The target was a methyltransferase type 11 domain-containing protein from Bacteroidota.

Target sequence: MLEPAGWVNSAPQAWADLGCGKGIFTVALASLLPTGSTISAIDRDADNLHFVPAKYKGTNIQTVHADFTTDLSLSPFDGILMANSLHYVRDRNVFGELLCSLLKKNGRLLIVEYDTDSANRWVPFPVSFVTLEKWASSLGFRNVTRLKERVSTYQRSKMYSAVMVFNK

Starting minibinder: QDENFFDDKAELKRLAQALELAIVVFEKYVPMPPELPDLDEEDFPEAYEKAEDEVFKELAKKLKKLQ

Backbone model:
Amino acid sequence: MLEPAGWVNSAPQAWADLGCGKGIFTVALASLLPTGSTISAIDRDADNLHFVPAKYKGTNIQTVHADFTTDLSLSPFDGILMANSLHYVRDRNVFGELLCSLLKKNGRLLIVEYDTDSANRWVPFPVSFVTLEKWASSLGFRNVTRLKERVSTYQRSKMYSAVMVFNK
Amino acid sequence: QDENFFDDKAELKRLAQALELAIVVFEKYVPMPPELPDLDEEDFPEAYEKAEDEVFKELAKKLKKLQ
Repeated sequence: MLEPAGWVNSAPQAWADLGCGKGIFTVALASLLPTGSTISAIDRDADNLHFVPAKYKGTNIQTVHADFTTDLSLSPFDGILMANSLHYVRDRNVFGELLCSLLKKNGRLLIVEYDTDSANRWVPFPVSFVTLEKWASSLGFRNVTRLKERVSTYQRSKMYSAVMVFNK
Repeated sequence: QDENFFDDKAELKRLAQALELAIVVFEKYVPMPPELPDLDEEDFPEAYEKAEDEVFKELAKKLKKLQ
């Protein structure tokens, strides 16, 4: 018995991973999406894209060598992941409008970032969770939620993940 | 009426688990930028790439356990 029962209870999803790097968080997302889903994994560095798998579990991953801050001329997505990539965006208000244009109604924005506002040469425009909440609310996102399921953690993690809902 | 896969709270919980697992594994191997020594560009990319290989190996095993 190799066909999973109930795996067709959700339609395939279309997601983008903006600034995917070598795809570490791309595959974490891919592990959860319904079979037949797609992730458009976008990065400015073509060398990084060589390491991104073309498929992970039932999800196809399509690499795109592009600057995600430009108009990508893509159909809206069910969700967008930005892991360690939002902190490279200087003008978050301009980018936020582009980002909203890429999301379907009820689409999800999924952010993984360092929980700090202190810049350094590798994290030039940091986005703490508090800063994320303010920015996302100003764009009309709702239900900005920090994802935390580690019961035994000492809260030593310097990174957070968050999900929010695009409602218009 | 666009439904989203993560409207389902059970799936959202699985997402939270997968992302937190990825963060834990990432932080185990990849040096945090504010805490990195002042390495030249050649040393840092090689150390980072080696760490990423270990992240992929460990993450693949742990994601299977989450189902």

Nothing was measured experimentally; all structures and binding effects are computational predictions.

## Round 1

What E3N, F5L and E20D produced was tighter predicted binding than the starting design's. In the binder's N-terminal loop, Glu3 had only grazed the target's Asn106, whereas Asn3 hydrogen-bonded to target Gln13 and the Asp78 backbone. Leu5 traded target Ser10 and Pro34 for Trp15, and both new residues made backbone hydrogen bonds to target Arg108. In helix 1, Asp20 largely withdrew from the target's Lys148 and Glu149. Better loop anchoring was a plausible cause, though no mutation was isolated. This variant became the baseline.

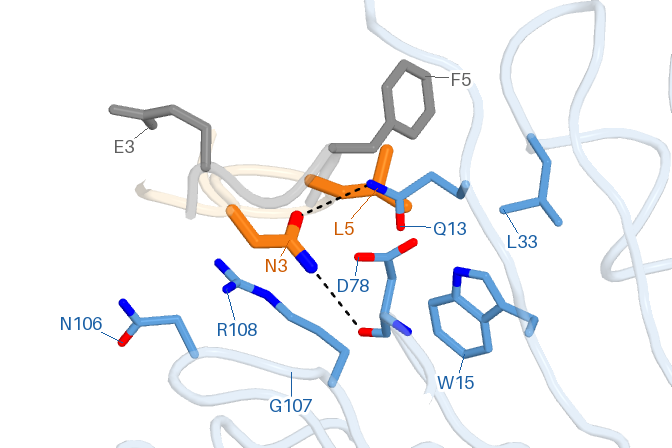
F5L and E3N near target Gln13, Trp15, Asp78 and Arg108, with old side chains gray, new ones orange and target residues blue. Throughout, dashed lines are the polar contacts of just the one model drawn; only those that persist from model to model count as bonds in the text.

## Round 2

Basically, A22V, Y48H, V55I and L63Y pushed predicted binding downward. The binder's Val22 added target Ile24 to its Phe25 contact, Ile55 stayed on Ile24, and His48 was peripheral, like the tyrosine before it. In helix 2, Tyr63 kept the target's Tyr56 but lost Val27. The pose shifted, perhaps to fit the bulkier side chains, and the baseline was kept.

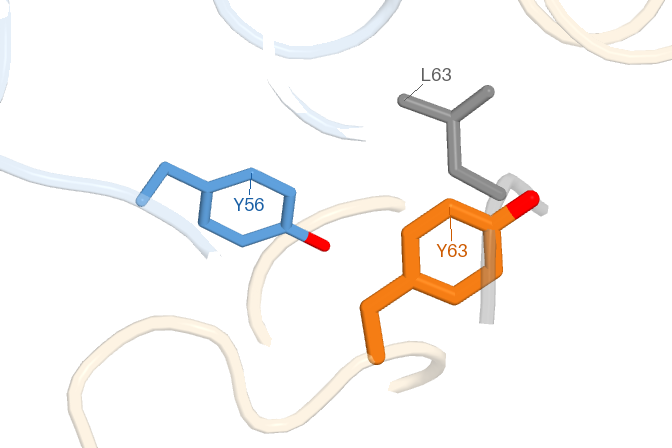
L63Y beside target Tyr56, with the old binder laid onto the new pose.

## Round 3

For the I23V, F26Y, E27F and P33Q variant, expected binding was on par with the baseline's. The binder's shorter Val23 kept target Phe25 but lost Val112 and Met159, while Tyr26 lost Asn84 and Met159. Phe27 added the target's Tyr114, possibly compensating, and Gln33 lay against Trp122 as proline had. None was carried forward.

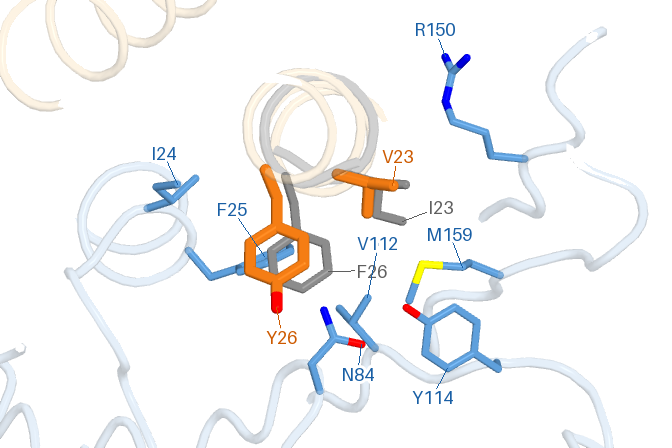
F26Y and I23V near target Ile24, Phe25, Val112 and Met159.

## Round 4

Owing to D7M, L15P, A22V and L36V, the modelled complex weakened drastically, and the binder could not be placed reliably. Its Asp7 had formed a salt bridge with target Arg108, and Leu15 had nestled among target Leu32, Leu110, Leu147 and Val163. Proline there probably disrupted both helix 1 and this hydrophobic contact. Val22 had allowed a pose in round 2, and Leu36 had no lasting target contact. The baseline stood.

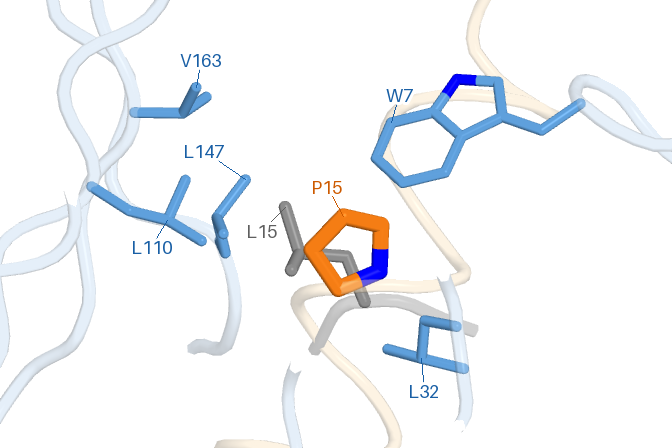
L15P with target Leu32, Leu110, Leu147 and Val163.

## Round 5

Against the baseline, the Y48E and A60K variant won on predicted affinity. Both sites lay in binder helix 2. Ala60 had scarcely reached the target's Tyr56, but Lys60 packed against it, as lysine's long aliphatic stem can against a ring. Glu48 made no stable contact where tyrosine had brushed target Lys22. The added packing may have explained the gain, and both mutations joined the baseline.

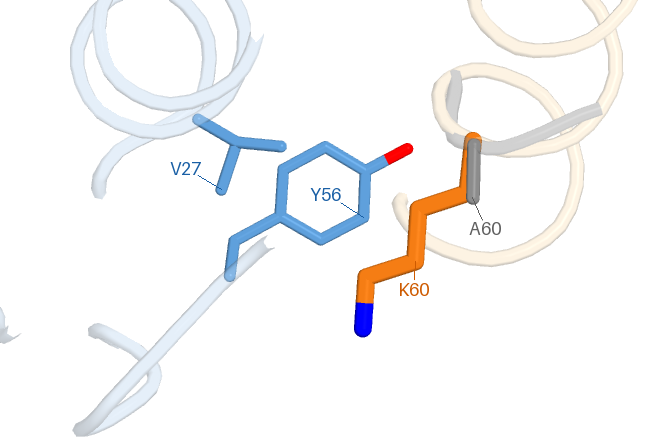
A60K near target Val27 and Tyr56.

## Round 6

What L5P and Q17N produced was weaker predicted binding. The binder's Pro5 kept target Gln13 but lost Trp7, Trp15 and the backbone hydrogen bond to Arg108, and nearby Asn3 lost its hydrogen bonds too. Proline lacks a backbone NH and restricts the chain, which may have unseated the loop. Asn17 also fell short of target Glu149, which glutamine had reached. Both were discarded.

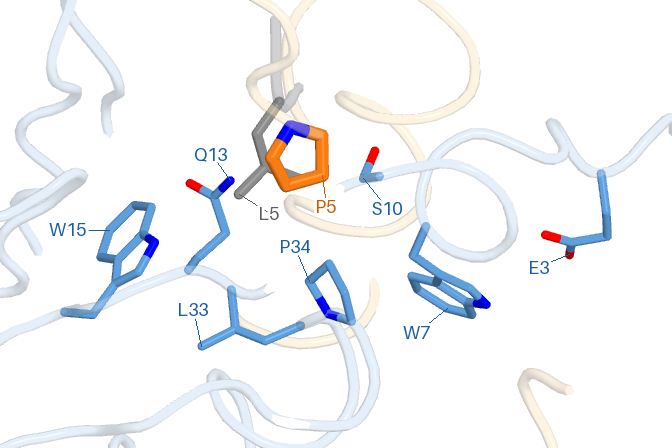
L5P near target Trp7, Gln13 and Trp15.

## Round 7

Basically, E11D, L19N, A22M and F56L pushed predicted binding far downward, leaving no dependable pose. The binder's Leu19 had rested on target Val112 and Ser161, Ala22 on Phe25, and Phe56 on Gly23, Val27 and Pro53; Glu11 was marginal. Burying polar asparagine or crowding methionine into alanine's space could each have been costly, but the effects were inseparable. The baseline was retained.

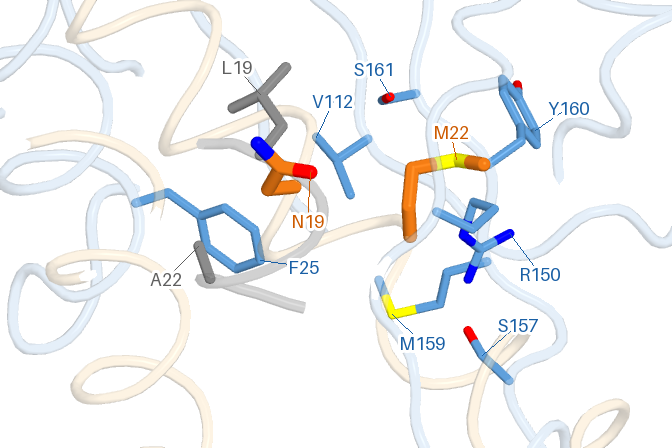
A22M and L19N near target Phe25, Val112 and Ser161, with the variant laid onto the earlier design's pose.

## Round 8

For the N3M and L15F variant, expected binding matched the baseline's. The binder's Met3 kept only the backbone hydrogen bond to target Arg108, and Phe15 held target Leu32 and Leu110 but lost Leu147 and Val163. Binder Arg14 gained packing and a hydrogen bond at target Leu32, perhaps offsetting those losses. Neither mutation was adopted.

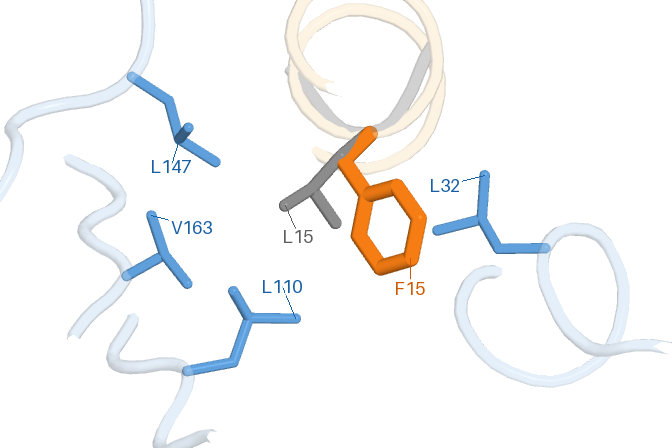
L15F with target Leu32, Leu110, Leu147 and Val163.

## Round 9

Owing to Q17E, D40S, K60R and L63I, the modelled complex weakened. The binder's Glu17 lost contact with target Glu149, possibly through charge repulsion, and Ser40 gave up faint contacts with Arg121 and Trp122. Arg60 stayed on the target's Tyr56 and added a backbone hydrogen bond, while Ile63 kept Val27 but exchanged Tyr56 for Ala28. The baseline did not change.

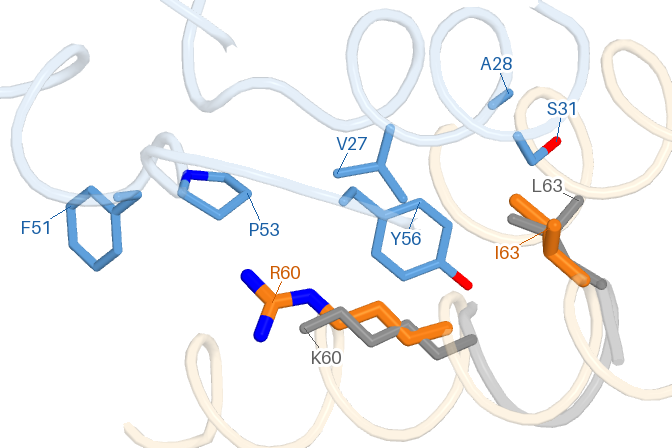
L63I and K60R near target Val27, Ala28 and Tyr56.

## Round 10

Against the baseline, the D7Y, V25M and L63V variant lost heavily on predicted affinity. The binder's Tyr7 gave up the salt bridge to target Arg108, though it packed there and reached Asn143, Val163 and Val165. Met25 loosened from target Ile24, and Val63 left Val27 and Tyr56. The pose shifted and binder Asn3 lost its hydrogen bonds, so tyrosine's new contacts apparently could not make up for the losses. The variant was dropped.

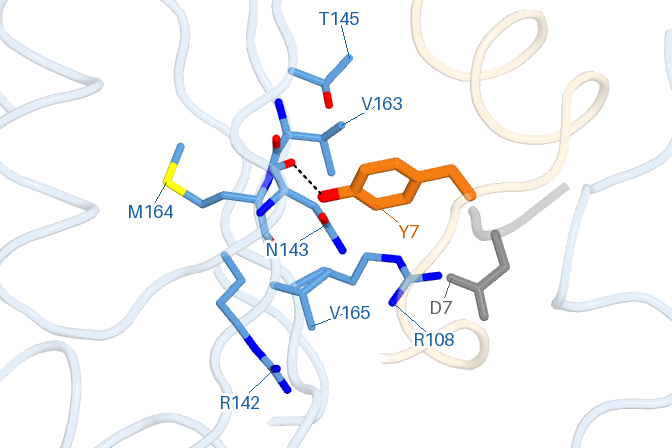
D7Y near target Arg108, Asn143, Val163 and Val165.

## Round 11

What E27N, V30A, P31M and E52T produced was tighter predicted binding. At binder position 27, asparagine packed on target Tyr154, where glutamate had engaged Ser157 and Met159. Ala30 and Met31, previously out of contact, just brushed target Ile24 and Tyr114, respectively. Thr52 kept the target's Phe51 but surrendered the salt bridge to Lys22, which binder Glu48 made in the resulting design. These contacts did not clearly explain the gain. All four mutations entered the baseline.

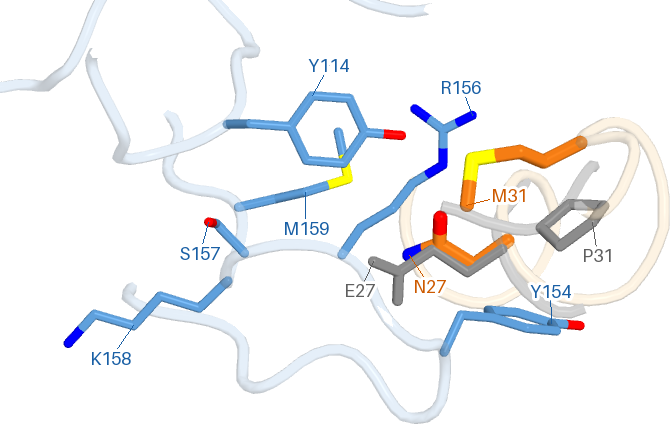
E27N and P31M near target Tyr114, Tyr154, Ser157 and Met159.

## Round 12

Basically, K9P, E49K and F56L pushed predicted binding downward. The binder's Phe56 had spanned target Gly23, Ile24, Val27 and Pro53, whereas Leu56 reached only Ile24, suggesting that this surface suited a broad ring. Lys49 packed more closely on target Phe51. Position 9 made no lasting contact either way, though proline may have affected helix 1. The baseline stayed.

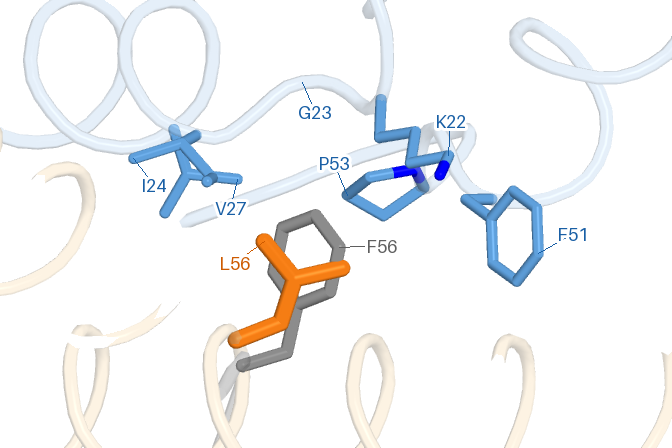
F56L with target Gly23, Ile24, Val27 and Pro53.

## Round 13

For the N4K, Y29H and K64D variant, expected binding was level with the baseline's. Binder position 4 still only skimmed target Arg108, and position 29 remained outside the interface. Asp64, replacing a lysine that had grazed target Tyr56, hydrogen-bonded to that residue and formed a salt bridge with Lys57. Such edge contacts may gain little in competition with water. None of the mutations was kept.

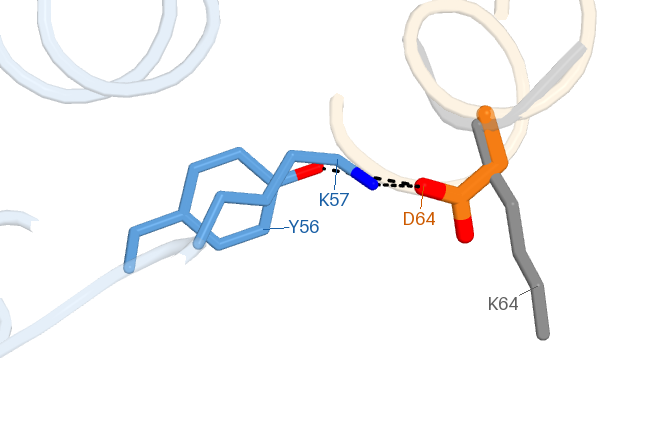
K64D beside target Tyr56 and Lys57.

## Round 14

With F26S and K64D, the modelled complex stayed about as strong as before. The binder's Asp64 repeated its round 13 contacts, while Ser26 lost phenylalanine's packing on target Phe25 and Asn84. Binder residues 31 to 33 gained contacts with target Ile24, Met159 and Tyr114, so the ring was either dispensable or compensated for. The baseline was unchanged.

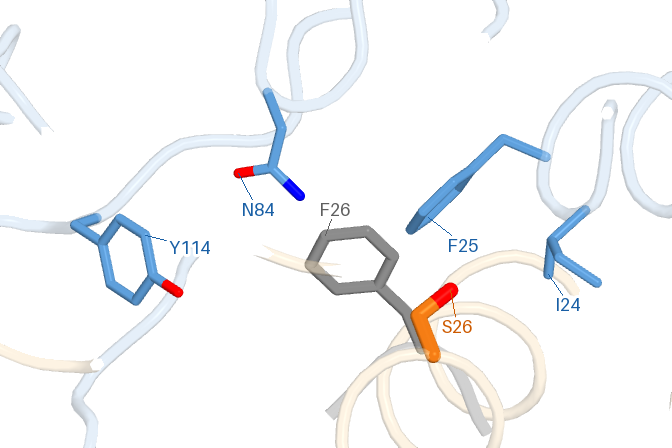
F26S near target Ile24, Phe25 and Asn84.

## Round 15

Against the baseline, the A18M, D20L and L66K variant lost by a wide margin on predicted affinity. The binder's Met18 reached target Ala28 as well as Leu32, Leu20 newly packed on Glu149, and position 66 stayed out of contact. The pose shifted, however, and helix 2 lost contacts with target Lys22, Phe51 and Ile24. Extra bulk on helix 1 may have displaced the binder. The variant was set aside.

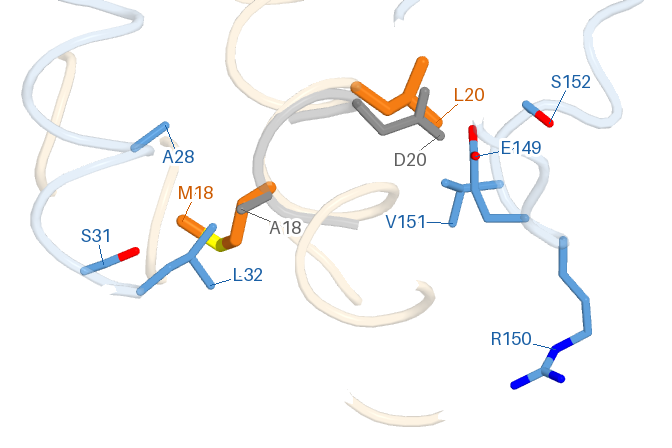
D20L and A18M near target Ala28, Leu32 and Glu149.

## Round 16

What R14P, A16V, F26I and L63R produced was much weaker predicted binding, with no trustworthy pose. The binder's Arg14 had hydrogen-bonded to the target's Ala5 backbone, Ala16 had touched Leu147, and Phe26 had rested on Phe25 and Asn84. Leu63 had covered target Val27, Ala28, Ser31 and Tyr56. Proline within helix 1 and a charge on that largely nonpolar patch were both plausible causes. The baseline remained.

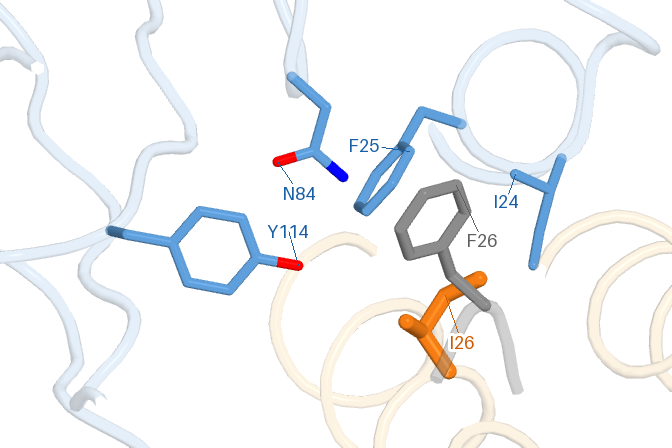
F26I near target Ile24, Phe25 and Asn84.

## Final design

The best design came from round 11 and was predicted to bind far better than the start, with a confidently modelled interface. It carried E3N, F5L, E20D, E27N, V30A, P31M, Y48E, E52T and A60K.

Final sequence: QDNNLFDDKAELKRLAQALDLAIVVFNKYAMMPPELPDLDEEDFPEAEEKATDEVFKELKKKLKKLQ

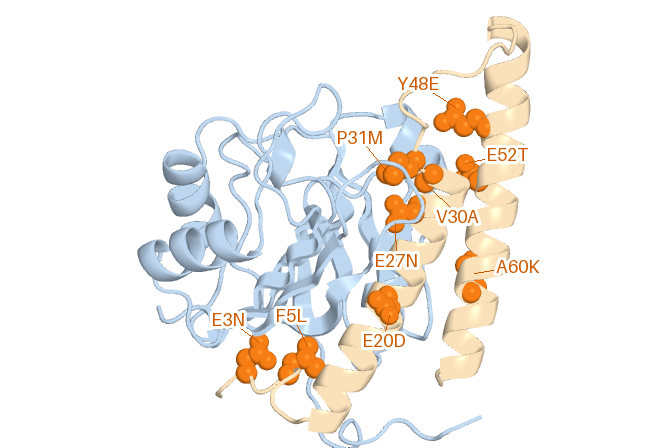
The whole final complex, with the target pale blue, the binder pale orange and side chains that differ from the start as orange spheres.

The predictions favored a binder with three anchors, although grouped mutations left individual contributions uncertain. In the N-terminal loop, Leu5 and Phe6 supplied hydrophobic packing around target Trp15, acidic Asp7 paired with Arg108, and Asn3 added hydrogen bonds, though one variant tolerated methionine there.

On helix 1, the predictions favored hydrophobic residues at 15, 19 and 23 against the target's strands around Leu110, Val112 and Leu147, with small alanines at 18 and 22 facing Leu32 and Phe25. On helix 2, they favored aromatic Phe56 over target Gly23, Ile24 and Val27, with Lys60 and Leu63 against Tyr56 and acidic Glu48 near Lys22.

Changes to avoid, judging by variants with weaker predicted binding, were proline at binder position 5 or in helix 1, extra bulk at 18 or 22, a polar residue at 19, and replacement of Asp7, Phe56 or Leu63. New contacts alone did not ensure better predicted binding, especially when the pose shifted.